Designing a minibinder for an archaeal phosphopantetheine adenylyltransferase

The starting design is a helical minibinder of 69 residues that lies across strands and neighbouring loops and helices of its target, an archaeal phosphopantetheine adenylyltransferase, an enzyme of coenzyme A synthesis.

Target: MKEKSVCIGGTFDRLHRGHRALIDKAFEVAGEKGRVFIGIVMNSKKNGVLSFEKRKKELMDYLERKGFVDRATIQPIFDKYGPSISGNFDAIVVSDETFPAAEEINEKRKKLGKKPLQIICIPFVLSKDGKPISSSRIRKGEIDREGNPR

Starting design: EKEEFIEAMKNSERMKEFFERLKKEFPDFFGGYSDEEYLKYIYKLYEAAKNGEYELTEELEEIFEDPLQ

Computed backbone of the complex, before any changes:
Amino acid sequence: MKEKSVCIGGTFDRLHRGHRALIDKAFEVAGEKGRVFIGIVMNSKKNGVLSFEKRKKELMDYLERKGFVDRATIQPIFDKYGPSISGNFDAIVVSDETFPAAEEINEKRKKLGKKPLQIICIPFVLSKDGKPISSSRIRKGEIDREGNPR
Amino acid sequence: EKEEFIEAMKNSERMKEFFERLKKEFPDFFGGYSDEEYLKYIYKLYEAAKNGEYELTEELEEIFEDPLQ
């Protein structure tokens, strides 16, 4: 398969196993010499979300541990689409929850005469109790970043 | 306020040069942007910086302060 330009987006608050699965899949899809754009959502209205700087730092630390840094571009985005409607990407990686947004993106790209993104959907990463790992549950102290009960 | 900012950036040679460099350096992200889309994104960065939510580079800060130089 050809090397690809892949995009992902999210709040990436309190980086957890679910986020890491999304990131890992994106770089797998991109291939060894492909690139991944990572959009960090600004202006979250939820209480207790870490600052952009802290969220970016945790993300960068993970990328460094995985050896992904040189192939990543990290930028703030200001909506759920980011640059995915107009950008020159080959693929987008989403979860089951965000898959409908990817379909909407491709509808909008078609109206602009742009090639559709290949949509790669991964399942939710579950904690040991069978529920999805989420930053909200981590903020509440219910689980840690690996999904283990507290 | 937004309209004035966008008009100033739209007429800024410094911003035009900056955008052309970004398109060459980041063709995936910016290569597909129209001028209008780019200006809307830059305005959002400007807003985030005013609110203390984002640190601008020195170059962007200078352009935002004196766009029609």
């Amino acid at each position: 398969m050809k090397e690809k330009s892949v995009c992902i987006g999210g709040t990436f608050d309190r980086l957890h196993r679910g986020h890491r699965a999304l990131i890992d899949k994106a770089f797998e899809v991109a291939g060894e010499k492909g690139r991944v754009f990572i959009g960090i959502v600004m202006n979250s209205k939820k209480n207790g979300v870490l600052s952009f700087e802290k969220r970016k730092k945790e993300l960068m630390d993970y990328l460094e541990r995985k050896g992904f840094v040189d192939r990543a571009t990290i930028q703030p985005i200001f909506d759920k689409y980011g640059p995915s409607i107009s950008g020159n990407f080959d693929a987008i990686v989403v979860s089951d929850e965000t898959f409908p947004a990817a379909e909407e993106i491709n509808e909008k790209r078609k109206k602009l005469g742009k090639k559709p993104l290949q949509i790669i959907c991964i399942p939710f990463v579950l904690s040991k109790d069978g529920k999805p790992i989420s930053s909200s549950r981590i903020r509440k102290g219910e689980i840690d970043r690996e999904g283990n009960p507290r | 306020e937004k309209e004035e900012f966008i008009e100033a950036m739209k007429n800024s040679e410094r911003m035009k040069e900056f955008f052309e460099r970004l398109k060459k350096e980041f063709p995936d992200f910016f290569g597909g942007y129209s001028d209008e889309e780019y200006l809307k994104y830059i305005y959002k960065l400007y807003e985030a910086a005013k609110n203390g939510e984002y640190e601008l580079t020195e170059e962007l800060e200078e352009i935002f302060e004196d766009p029609l130089q």

In the binder's third helix, F29 rests on target F37, Q75 and P83, while D28 hydrogen-bonds to target S5 and N88. In its fourth, Y41 hydrogen-bonds to the backbone of target P76 and joins K44 and L45 around target F78. The binder's loop residues F26 and Y54 touch target T73 and target F52 and P76, respectively.

All structures and binding outcomes here are computed, judged by a model's score for the interface rather than by measurement. Each mutant carries replacements in the binder and is compared with the parent, the best design up to that point.

What do Y41R and E55D do together?

Prediction: The mutant is far inferior by the score, and no reliable pose emerges. Arginine lacks the ring with which Y41 meets target F78, which may be the cost. D55 keeps the negative charge that sat near target E53.

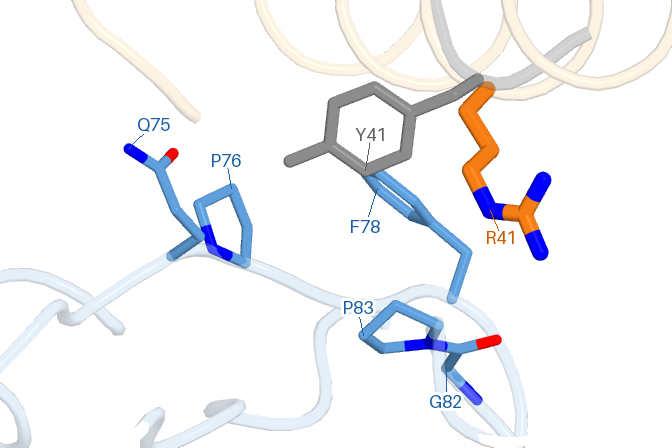
Y41R laid onto the parent's pose near target Q75, P76 and F78, with the old side chain gray, the new one orange and target residues blue. Throughout, dashed lines are the polar contacts of just the one model drawn; only those that persist from model to model count as bonds in the text.

How does the design respond to F26K and F64I?

Prediction: The modelled interaction gets stronger, and this mutant becomes the parent. K26 still touches target T73 and adds a hydrogen bond to target Q75, as does Y41, although binder contacts with target S86 and the D28 bond to target N88 are lost. Position 64 has no steady contact either way, so the new bonds to Q75 are a plausible but unisolated cause.

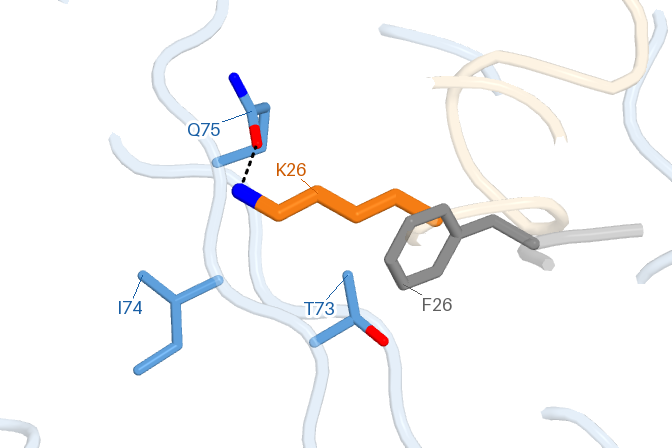
F26K beside target T73, I74 and Q75.

What follows from Y41S with L45F?

Prediction: The modelled interaction gets much weaker, and the binder cannot be placed with confidence. Y41 and L45 both cover target P76 and F78 in the parent. Serine is probably too short to reach tyrosine's partners, and phenylalanine reshapes the same patch.

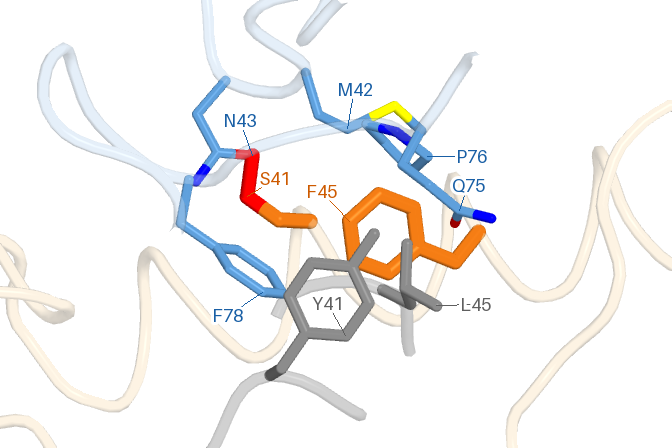
L45F and Y41S near target Q75, P76 and F78.

How do F29Y and E53S fare?

Prediction: They are far inferior by the score, with no dependable pose. F29 nestles among target F37, Q75, I77 and P83, a largely nonpolar site where an added hydroxyl may fit poorly. Binder E53, which touched target S44, changes too, so the cause is uncertain.

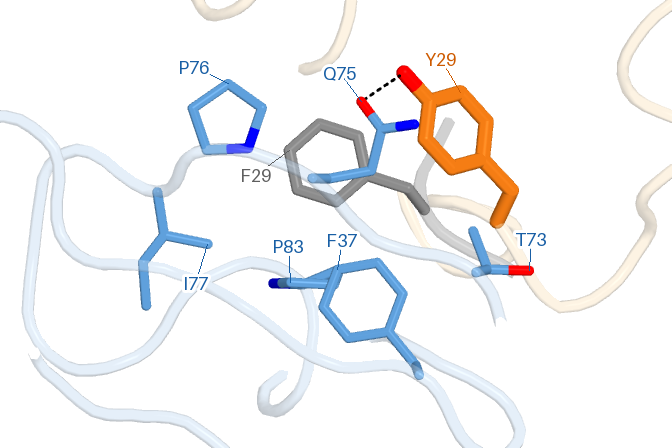
F29Y among target F37, Q75, I77 and P83.

What about K26L and Y54D?

Prediction: The modelled interaction gets weaker. L26 touches target T73 and Q75, but its side chain cannot hydrogen-bond. D54 keeps target M42 and F52, loses P76 and brings a charge to a greasy patch. Contacts with target S86 and N88 return, evidently without making up the difference.

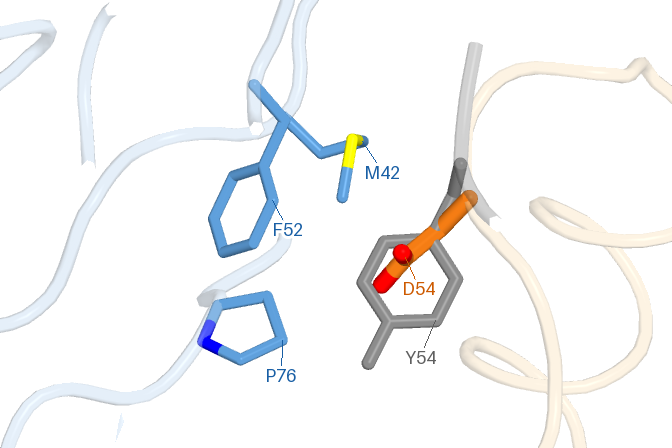
Y54D beside target M42, F52 and P76.

What happens with D28L, Y41G and L45W?

Prediction: This mutant is far inferior by the score and finds no convincing pose. D28's hydrogen bond to target T73 is given up, and glycine removes the whole side chain that bonded to target Q75 and P76. Glycine also tends to loosen helices, though none of these replacements can be singled out.

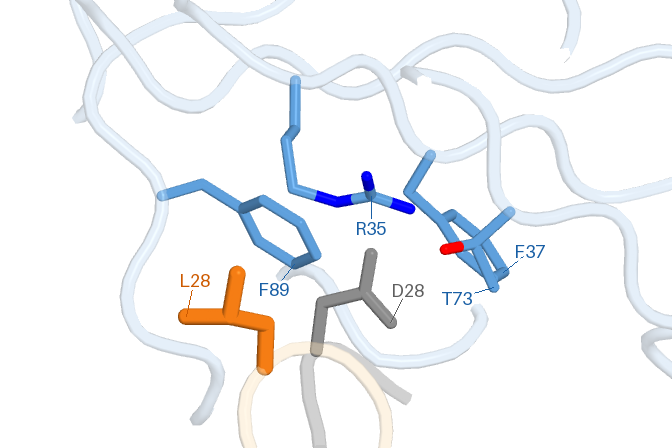
D28L laid onto the parent's pose near target R35, F37, T73 and F89.

Do D28E and E36K make a difference?

Prediction: The score is essentially unchanged, and the parent stays. The longer E28 trades contacts with target T73 and F89 for one with F37 and a backbone hydrogen bond to N88, apparently an even exchange. Binder position 36 makes no lasting contact with either charge.

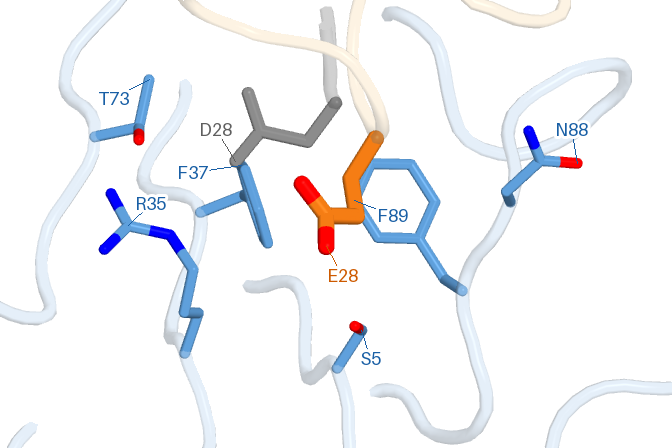
D28E near target F37, T73, N88 and F89.

What comes of pairing D28L with G32S?

Prediction: The mutant is superior by the score and becomes the parent. L28 gives up the hydrogen bond to target T73 but spreads over target R35, V36, F37, T73 and F89, a surface that seems to suit a nonpolar side chain. S32 hydrogen-bonds to the backbone of target S86, which glycine only grazed. Either may contribute.

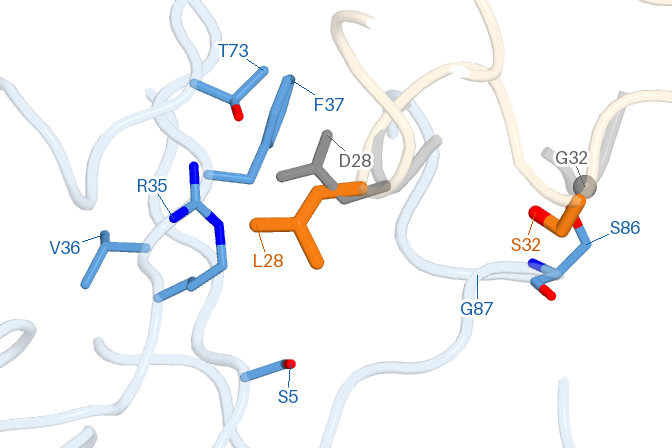
D28L and G32S with target R35, V36, F37, T73 and S86.

How do Y33M, E53D and Y54L combine?

Prediction: The modelled interaction gets stronger, and all three are carried forward. L54 keeps tyrosine's contacts with target F52 and P76 and also lies against M42, while binder A48 now meets target F78. M33 has no steady contact and D53 only brushes the target, so leucine's fit to this nonpolar patch is the likeliest explanation.

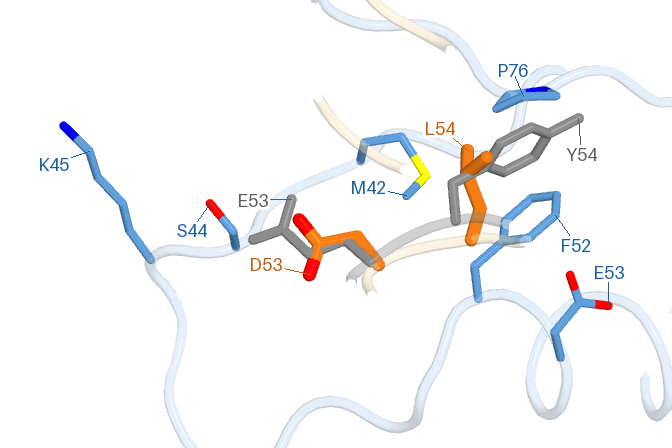
Y54L and E53D near target M42, S44, F52 and P76.

What is the effect of S32P, K44V and A48K?

Prediction: The modelled interaction gets far weaker, leaving no trustworthy pose. K44 and A48 both lie against target F78; valine shortens one, and lysine may crowd the other. Proline also constrains the binder loop beside target S86 and G87.

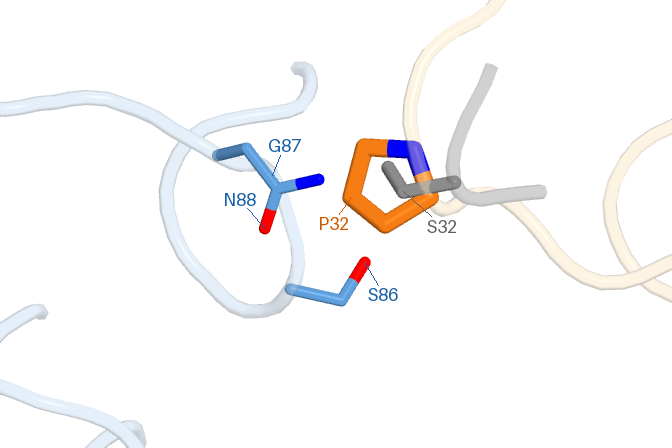
S32P laid onto the parent's pose near target S86, G87 and N88.

Where do F29I, Y41L and A48Q lead?

Prediction: The result is far inferior by the score, and its placement is uncertain. The aromatic rings facing target F37 and F78 both go, and leucine cannot make Y41's hydrogen bonds to target Q75 and P76. Glutamine adds polar bulk beside F78, so several causes are possible.

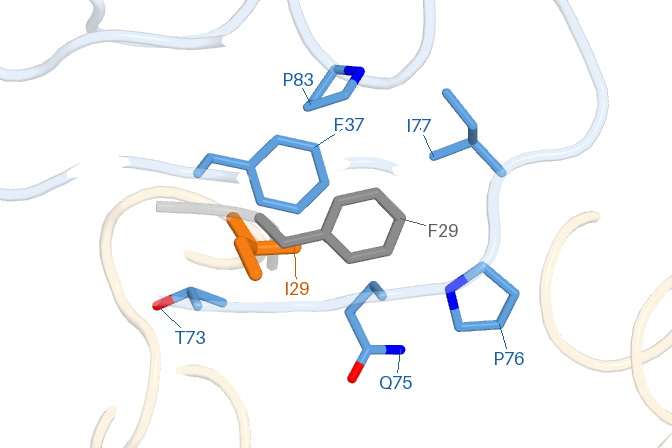
F29I laid onto the parent's pose among target F37, Q75, I77 and P83.

And F29L with L45W?

Prediction: The modelled interaction gets weaker. L29 keeps target F37, Q75 and P83 but no longer reaches I77, and W45 contacts target P76 in place of F78. Binder L54 picks up F78, but Y41 loses its bond to target Q75, suggesting that the changed shapes disturb their neighbours.

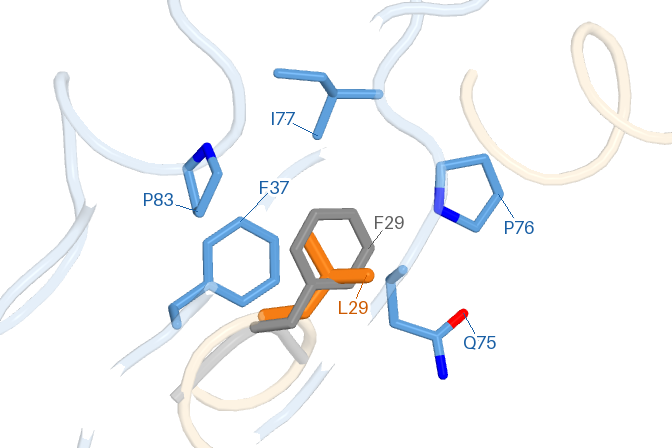
F29L near target F37, Q75, I77 and P83.

How does a mutant with K26E and L54I compare?

Prediction: It is inferior by the score. E26 still hydrogen-bonds to target Q75, but I54 misses target M42, perhaps because it branches closer to the backbone than leucine. Y41's bond to target Q75 and A48's contact with target F78 also disappear.

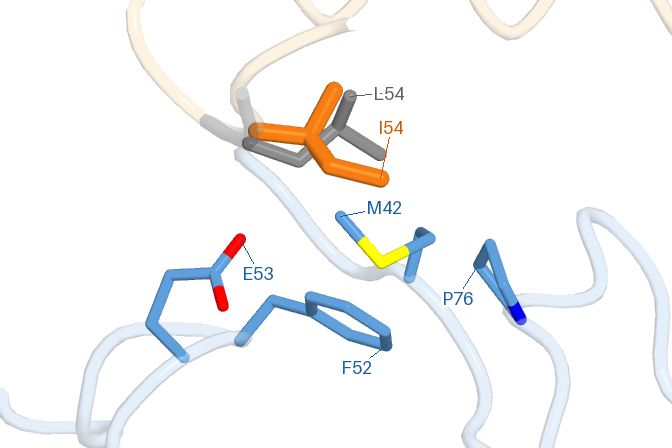
L54I beside target M42, F52 and P76.

What do the amides of L54Q and E55N bring?

Prediction: The modelled interaction gets much weaker, with no settled pose. Glutamine puts a polar group where leucine lay on target M42, F52 and P76. Since binder E55 only skimmed target E53, position 54 seems the likelier cause.

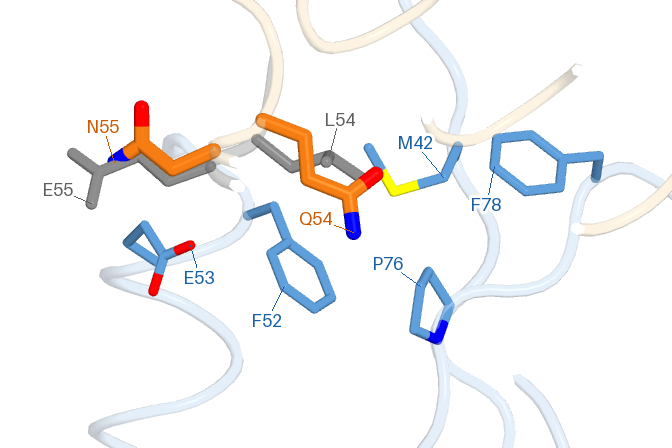
L54Q and E55N laid onto the parent's pose near target M42, F52, E53 and P76.

What results from K26Q, K44W and E55R?

Prediction: The mutant is far inferior by the score, and the model cannot position it reliably. Glutamine could in principle keep K26's bond to target Q75, and arginine could complement target E53. Tryptophan may be too bulky beside target F78, but the contacts do not settle this.

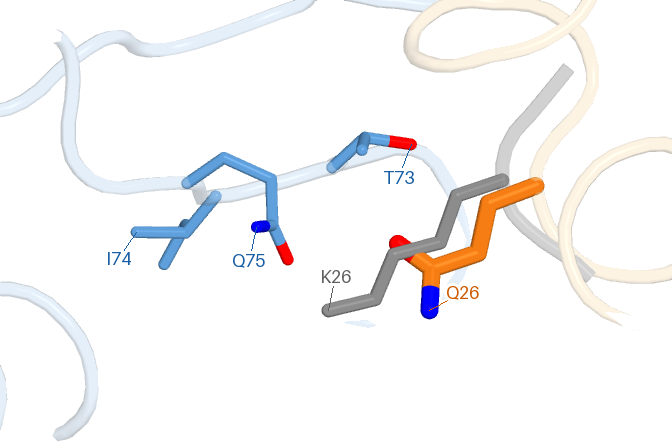
K26Q laid onto the parent's pose near target T73, I74 and Q75.

How do L45F and D53L work out?

Prediction: The modelled interaction gets far weaker, again without a credible pose. L45 rests on target F78, whereas D53 only brushes target M42, S44 and F52. Phenylalanine may sit awkwardly at 45, though size alone is no explanation, since a mutant with W45 held a pose.

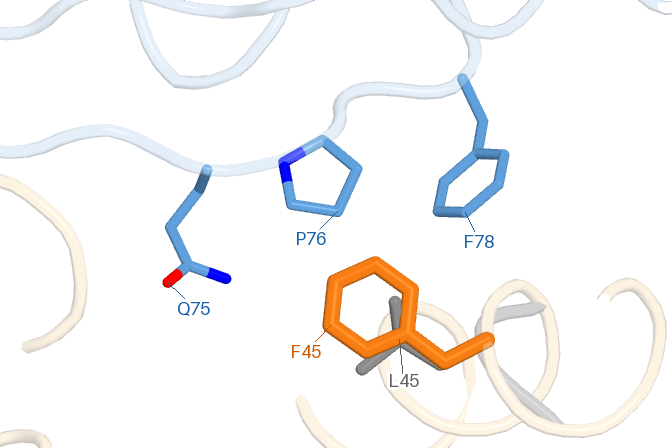
L45F laid onto the parent's pose near target Q75, P76 and F78.

What happens when F30W accompanies Y41W?

Prediction: The mutant is far inferior by the score. W41 keeps the hydrogen bond to the backbone of target P76 and the contact with F78, but loses the bond to Q75, as does K26. W30 scarcely meets target Q75, where F30 rested, while F29 loses target I77 and L45 loses target F78. The larger rings appear to unsettle the whole fit.

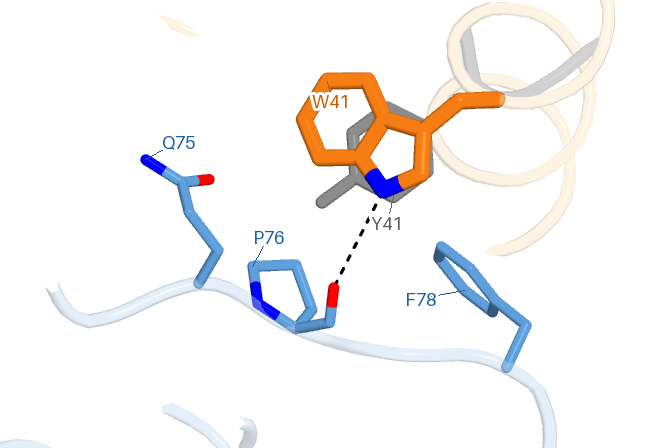
Y41W beside target Q75, P76 and F78.

What about F29I with E37V?

Prediction: The modelled interaction gets weaker. Like leucine, I29 keeps target F37, Q75 and P83 but misses I77, and binder L28 loses target V36. V37 gives up only a glancing contact with target S86, which points toward the loss of the ring at 29.

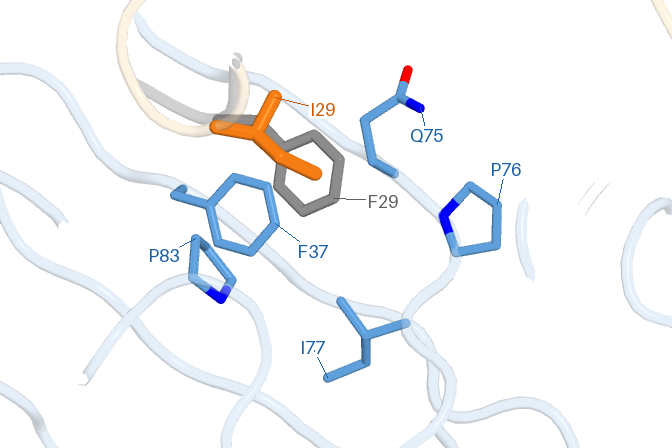
F29I near target F37, Q75, I77 and P83.

How do F29L and S32Q behave together?

Prediction: They are far inferior by the score. L29 again falls short of target I77, while Q32 presses on target G87 and N88, in a loop that serine merely skimmed. Binder L28, F30 and A48 lose target V36, Q75 and F78, respectively, so the longer glutamine may compound the poorer fit at 29.

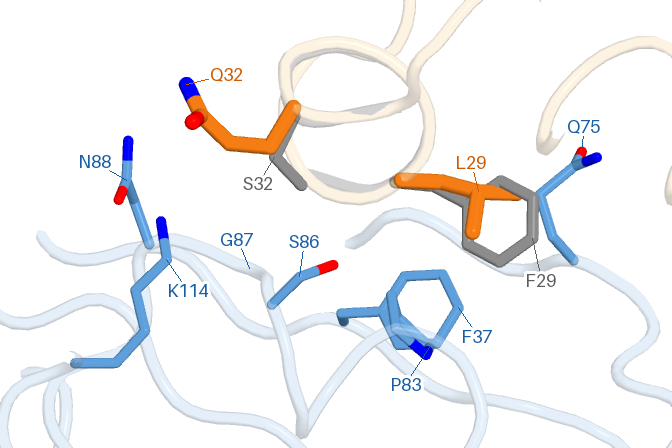
F29L and S32Q with target F37, Q75, P83, G87 and N88.

The best design overall carries F26K, D28L, G32S, Y33M, E53D, Y54L and F64I. It is far superior to the start by the score, and its interface is predicted with confidence.

Final design: EKEEFIEAMKNSERMKEFFERLKKEKPLFFGSMSDEEYLKYIYKLYEAAKNGDLELTEELEEIIEDPLQ

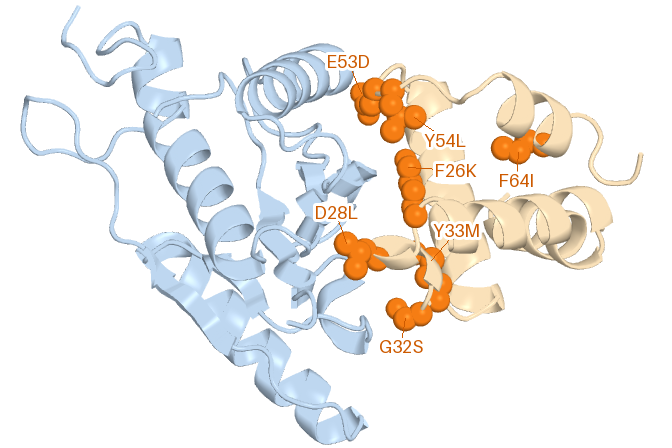
The final complex, with the target pale blue, the binder pale orange and side chains that differ from the start as orange spheres.

For this target, the predictions favor closely fitting nonpolar side chains around a few hydrogen bonds. They favor leucine at binder position 28 over target R35, V36, F37 and F89, phenylalanine at 29 reaching target I77, and leucine at 54 on target M42, F52 and P76. Target Q75 is well served by K26, F30 and Y41, whose tyrosine also bonds to the backbone of target P76 and, with K44, L45 and A48, surrounds target F78.

Because replacements came in groups, individual preferences remain inferences. With that caution, the predictions argue against replacing Y41 or F29, putting aspartate or glutamine at 54, adding bulk around target F78, or using proline or glutamine in place of the small serine at 32.